Q: The target is a DUF2493 domain-containing protein: MRILICAGRHYADTKKSRQVLDAYHRLRPVQVLIHGGNQFLGSDIEEWAREIGIDVVRYPPNWQRHGKQAERQRNHFMLTDSHPDVVIALPGGDDTSELVCQARASGISVLTVEN

The starting binder is this nanobody: EVQLVESGGGLVQPGGSLRLSCAASGFTISEYYSSWVRQAPGKGLEWIGTIKPSGGTKYNPSLKSLVTISRDNSKNTLYLQMNSLRAEDTATYYCAASLFGIPPDELDYYLYWGQGTTVTVSS

The predicted pose of the binder on its target:
Amino acid sequence: MRILICAGRHYADTKKSRQVLDAYHRLRPVQVLIHGGNQFLGSDIEEWAREIGIDVVRYPPNWQRHGKQAERQRNHFMLTDSHPDVVIALPGGDDTSELVCQARASGISVLTVEN
Amino acid sequence: EVQLVESGGGLVQPGGSLRLSCAASGFTISEYYSSWVRQAPGKGLEWIGTIKPSGGTKYNPSLKSLVTISRDNSKNTLYLQMNSLRAEDTATYYCAASLFGIPPDELDYYLYWGQGTTVTVSS
Repeated sequence: MRILICAGRHYADTKKSRQVLDAYHRLRPVQVLIHGGNQFLGSDIEEWAREIGIDVVRYPPNWQRHGKQAERQRNHFMLTDSHPDVVIALPGGDDTSELVCQARASGISVLTVEN
Repeated sequence: EVQLVESGGGLVQPGGSLRLSCAASGFTISEYYSSWVRQAPGKGLEWIGTIKPSGGTKYNPSLKSLVTISRDNSKNTLYLQMNSLRAEDTATYYCAASLFGIPPDELDYYLYWGQGTTVTVSS
């Protein structure tokens, strides 16, 4: 499975995020982890992937080119370029909600997580 | 050693009511999205509703007025109350649990399933 993880910029529950990732991987083996470069989660979920040999693809926003539209433009490109089989949405704000909306509109399955 | 065990099924007359139970062991049910799903004979799986870890509930719009999902955290148990039962409600009823909110049309994402309890609505 190719999985896309998104969360709020300040979501920091690494125990919950690992529990979710482990549970999904057990249910459907993951080959590729896709994410947009969340500061607090980014290094921990990449470490999770490395520990079990999962490939990682990162899609950071281009603030210099797109300014305040950078996250929206990144979300569109990430969804179209990375070909995720599923989006796993951890708690987040407007950017996370926008990504989820785009994913659903594109027919991509979305699994939501509550804290 | 995770287990979900449904109970409370049986024969009931049309117009009757029934409460199904789902006892969880090996995990804390209040930490999971917990759902009831049914399968009528010769039909596919039909999502009934879900209770979130927060306690919020969401229901299949076609069943919303007939069913209520509740959870007793002290008993680690999920419940389904069904009212005004009809012959078309004859099915095997399953409880299922996940760490994720599962879309109604993607029920194979549930991590844990019970074995089901059969409800027959017949005169």

A: All structures and binding effects here are computed predictions, not experimental findings.

Q: With each chain numbered sequentially, what does the binder variant F100→H/E106→R do?

A: Predicted affinity falls. In the starting CDR3 loop, F100 rests against target V20, Y24 and L111, and E106 hydrogen-bonds to target S109. A more polar ring and a reversed charge could each disturb this, but the variant cannot be placed reliably, so the cause is uncertain.

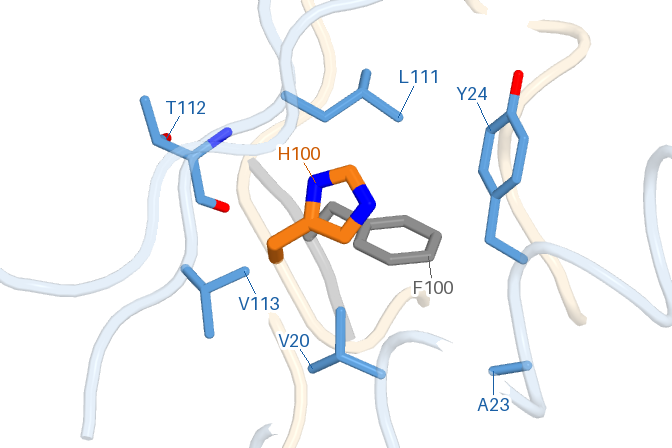
F100→H overlaid on the earlier pose near target V20, Y24 and L111, with the old side chain gray, the new orange and target residues blue. Each close-up shows one of several predicted models, with close polar atoms joined by dashes; the text goes by what most predictions agree on, which may be fewer bonds.

Q: What about K52→S/F100→W?

A: The modelled interaction gets much stronger, and this becomes the working design. In CDR2, S52 hydrogen-bonds to target E114, which lysine only leaned against. The larger W100 ring keeps phenylalanine's hydrophobic contacts and adds target A23. Binder P53 also gains contact with target E114, and binder Y109 with target S109. Either mutation, or both, could be responsible.

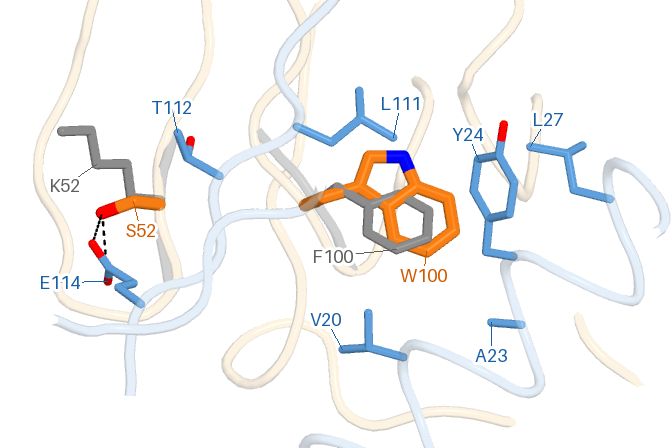
K52→S/F100→W with target V20, A23, Y24, L111 and E114.

Q: How does L99→Y fare in CDR3?

A: It is predicted to be strongly deleterious. Leucine lies against target Q19 and V20, whereas tyrosine meets A23 instead, and binder P53 loses target E114. The bulkier ring probably fits this helix surface less well.

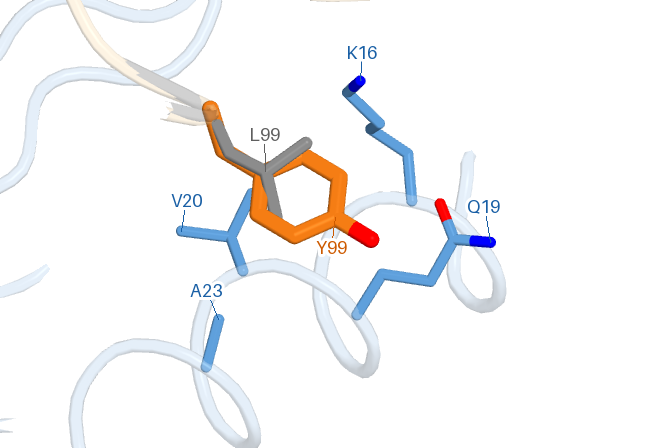
L99→Y beside target Q19, V20 and A23.

Q: And P103→A, further along that loop?

A: Predicted affinity is essentially unchanged, so proline stays. It only grazes target V110 and L111, and alanine makes no lasting contact, so there seems little to lose.

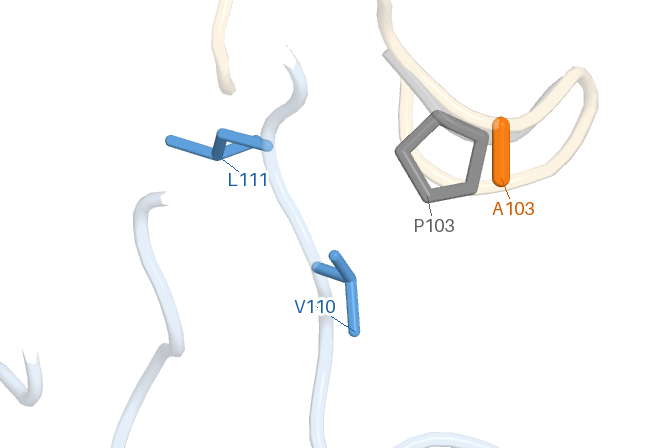
P103→A near target V110 and L111.

Q: What happens with Y109→E?

A: Predicted affinity falls sharply. This CDR3 tyrosine touches target Y24, R28, V86, S109 and L111 and hydrogen-bonds to R28. Glutamate forms a salt bridge with target R28 but otherwise keeps only L111. Although binder D108 adds a backbone hydrogen bond to that arginine, the new polar links apparently cannot replace the ring's broad packing.

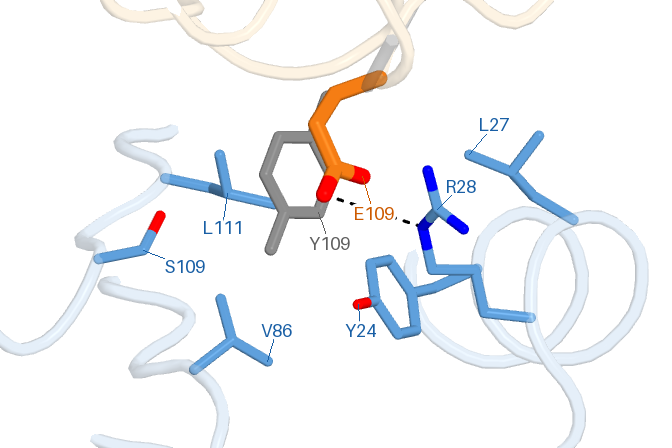
Y109→E among target Y24, R28, V86, S109 and L111.

Q: What does Y33→R do in CDR1?

A: It greatly underperforms in silico. Tyrosine lies against target E114 and hydrogen-bonds to its backbone. Arginine makes a salt bridge with that glutamate, but binder S52 and S54 lose their hydrogen bonds to it. That network seems worth more than the charge pair.

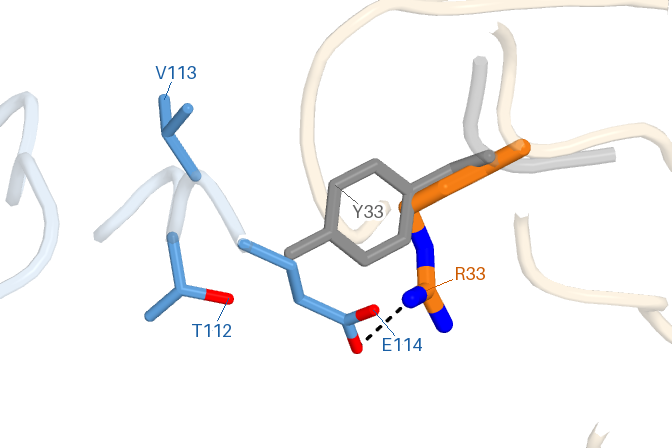
Y33→R beside target T112, V113 and E114.

Q: How about L99→Y/D108→Q?

A: The modelled interaction gets weaker. Y99 touches target Q19 and A23 but loses V20. Also in CDR3, D108's salt bridge to target R28 gives way to a neutral glutamine that only brushes L27 and R28, and binder Y109 loses its hold on the arginine. Both mutations may contribute.

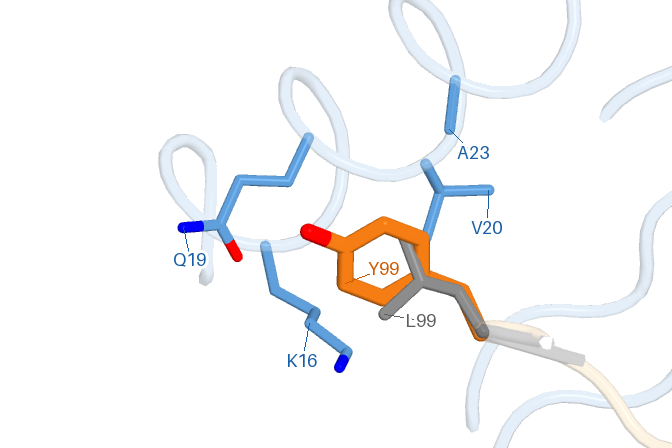
L99→Y with target K16, Q19, V20 and A23.

Q: And L107→F?

A: Predicted affinity increases, and F107 joins the working design. Neither residue at this CDR3 position touches the target consistently, and binder Y109 loses its hydrogen bond to target R28, so the contacts do not explain the gain.

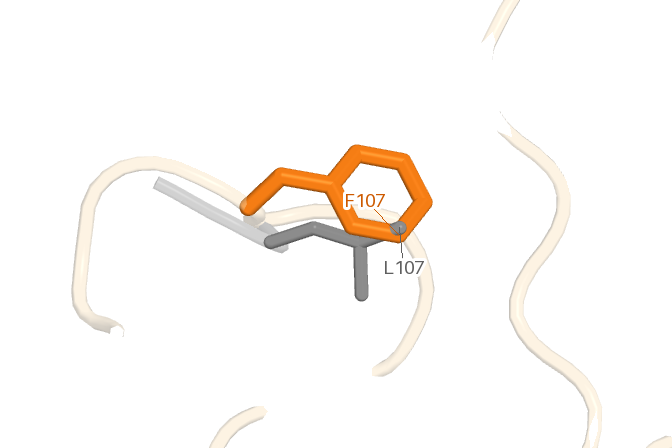
L107→F, with no target residue close enough to draw.

Q: What comes of W100→M/D108→Q?

A: Predicted affinity decreases. Flexible methionine keeps target V20, Y24 and L111, trading A23 for I88 and V113. Q108 touches target R28 and makes a backbone hydrogen bond to it, but the salt bridge is gone. Binder L99 loses target V20, and binder Y109 loses target R28 and V86. The cost cannot be assigned to one mutation.

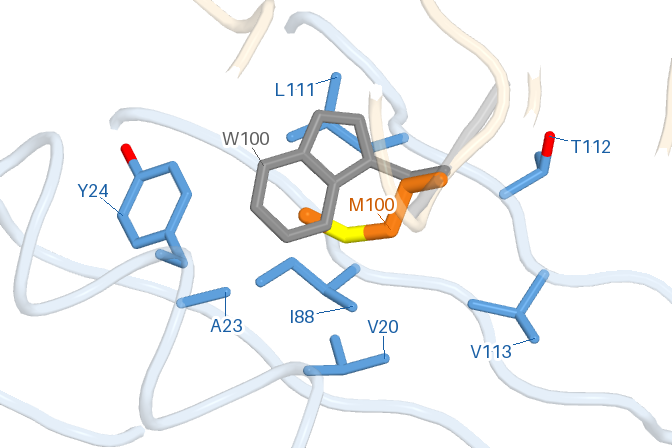
W100→M among target V20, A23, Y24, I88, L111 and V113.

Q: What about S52→D/W100→Y?

A: The modelled interaction gets much weaker. Aspartate replaces serine's hydrogen bond to target E114 with a nearby like charge, and binder S54 loses its bonds there too. Y100 retains target Y24 and L111 but not V20 or A23, while binder Y109 loses target V86. Repulsion and poorer packing are both plausible causes.

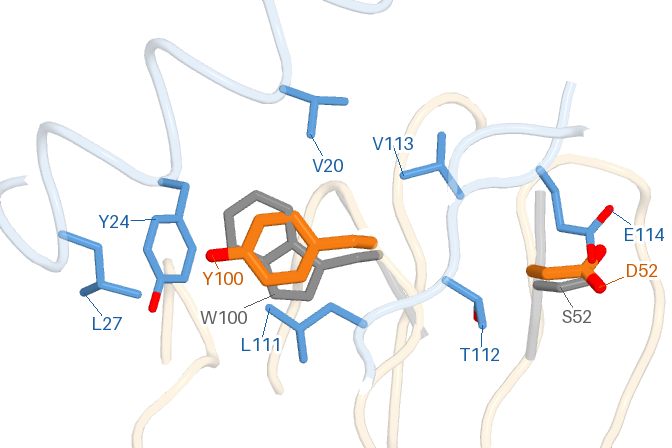
S52→D/W100→Y with target V20, Y24, L111 and E114.

Q: How does G101→N compare?

A: It is predicted to be neutral, and glycine stays. Both residues make the same backbone-to-backbone hydrogen bond from CDR3 to T112 in a target strand, a link that needs no side chain.

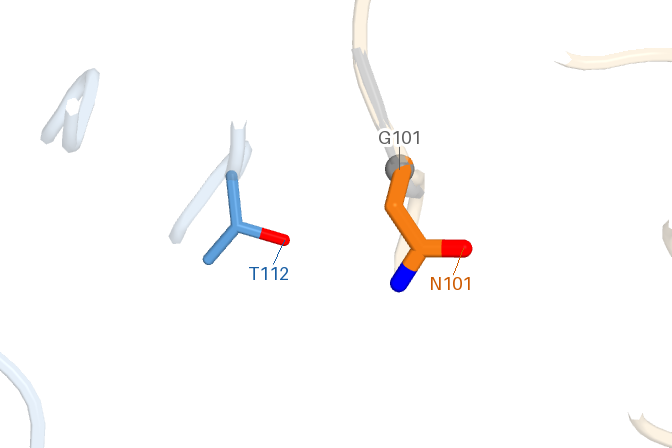
G101→N beside target T112.

Q: And W100→L?

A: Predicted affinity falls steeply. Leucine may be too small to cover target V20, A23, Y24 and L111 as tryptophan does, though no dependable bound arrangement emerges to confirm this.

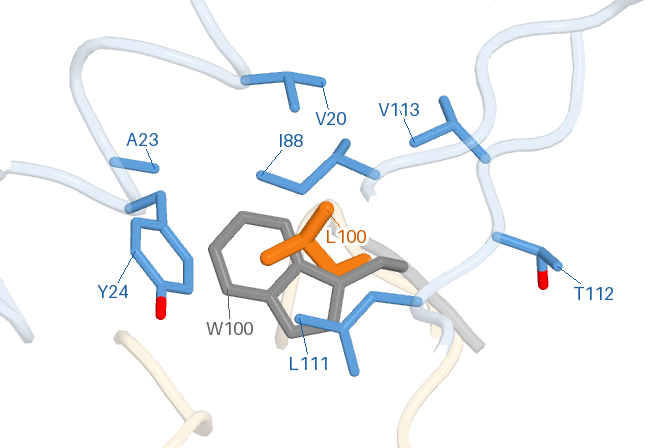
W100→L near target V20, A23, Y24 and L111.

Q: What does Y32→S/Y33→I do?

A: This CDR1 pair underperforms badly in silico. Y32 only skims target Q19, while Y33 lies against target E114 and bonds to its backbone. Neither replacement keeps a stable contact, and binder S54 loses its backbone bond to E114. Losing Y33's ring and hydroxyl looks the likelier cause, but this variant does not separate the mutations.

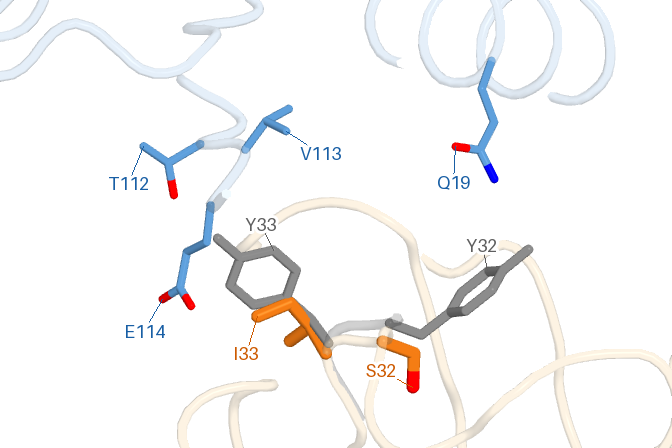
Y32→S/Y33→I with target Q19, V113 and E114.

Q: How does W100→F/G101→N turn out?

A: Predicted affinity decreases greatly. Phenylalanine trades target A23 for V113, while N101 keeps the bond to target T112. Binder E106, D108 and Y109 lose their links to target S109, R28 and V86, respectively. Since G101→N alone is predicted to be neutral, the smaller ring is the likely cause, perhaps by changing how CDR3 sits.

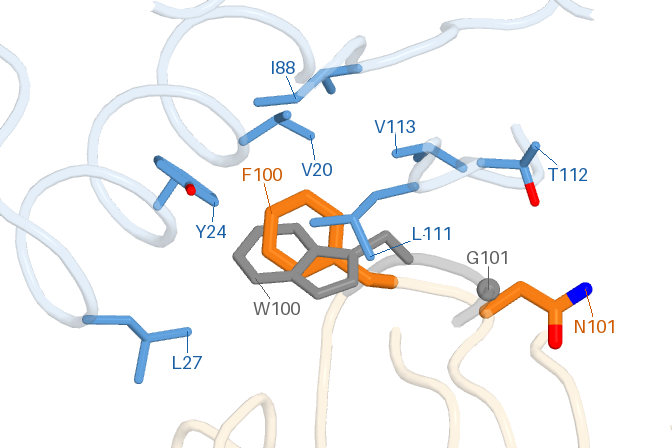
W100→F/G101→N with target V20, Y24, L111, T112 and V113.

Q: What about S54→E in CDR2?

A: It is predicted to be deleterious. Serine hydrogen-bonds to target E114 through backbone and side chain, whereas glutamate scarcely reaches target E114 and N115, possibly because like charges repel. Binder P53 and L99 also lose target E114 and V20, respectively.

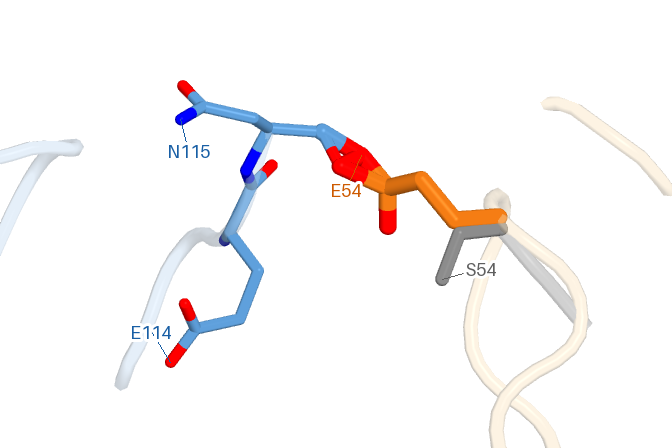
S54→E beside target E114 and N115.

Q: And W100→Y/G101→N?

A: The modelled interaction gets far weaker. Tyrosine trades target A23 for V113 and hydrogen-bonds to the backbone of target V20 and Y24. N101 keeps its bond to target T112 and adds packing, and binder Y109 regains its bond to target R28. However, binder L99, E106 and Y109 lose target V20, S109 and V86, respectively. Added hydrogen bonds apparently do not make up for tryptophan's fit.

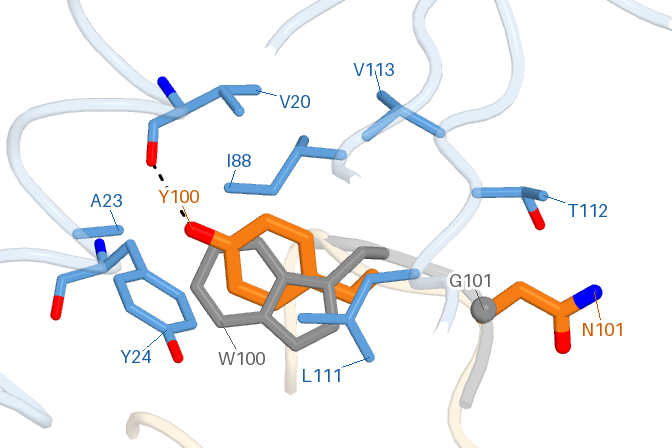
W100→Y/G101→N with target V20, Y24, L111, T112 and V113.

Q: What happens with S54→K/L99→W?

A: Predicted affinity falls. K54 keeps the backbone bond to target E114, touches E114 and N115, and bonds to N115's backbone, but serine's side-chain bond is lost. W99 exchanges leucine's packing against target Q19 and V20 for glancing contacts with K16, Q19, A23 and V113. Either loss could matter.

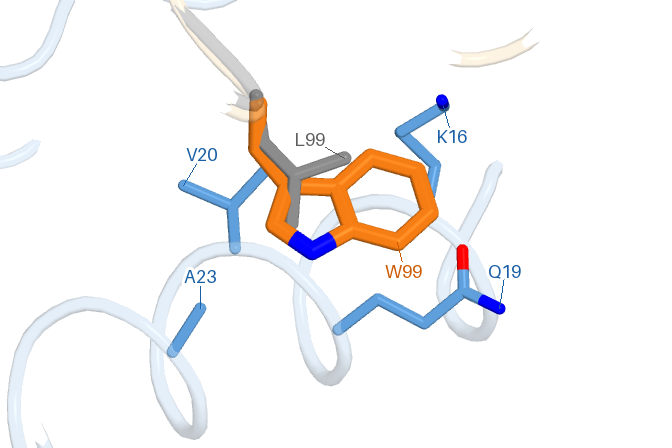
L99→W near target K16, Q19, V20 and A23.

Q: Which design comes out best overall?

A: The one carrying K52→S/F100→W/L107→F, which far outperforms the start in silico and has a confidently predicted interface: EVQLVESGGGLVQPGGSLRLSCAASGFTISEYYSSWVRQAPGKGLEWIGTISPSGGTKYNPSLKSLVTISRDNSKNTLYLQMNSLRAEDTATYYCAASLWGIPPDEFDYYLYWGQGTTVTVSS

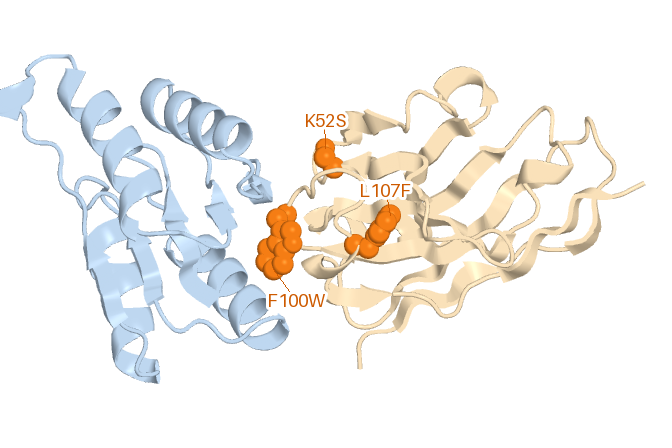
The final complex, with the target pale blue, the binder pale orange and side chains that differ from the start as orange spheres.

Q: What does this target want from a binder?

A: The predictions favor broad hydrophobic packing from CDR3. Binder W100 covers target V20, A23, Y24 and L111, and every variant replacing it underperforms in silico, although only leucine appears as a lone mutation. Around it, they favor aromatic Y109 and leucine at 99 over larger rings. Binder L111, never varied, rests against target A23 and L27.

Polar contacts complete the modelled interface. Binder Y33 and the small, uncharged S52 and S54 hydrogen-bond to target E114, with P53 alongside. Acidic binder D108 pairs with target R28, binder E106 bonds to target S109, and the backbone at binder position 101 meets target T112. The binder tolerates N101 or A103, and F107 is favored for unclear reasons.

The predictions argue against shrinking W100, placing acidic side chains beside target E114, or giving up binder Y33 or Y109 for a salt bridge.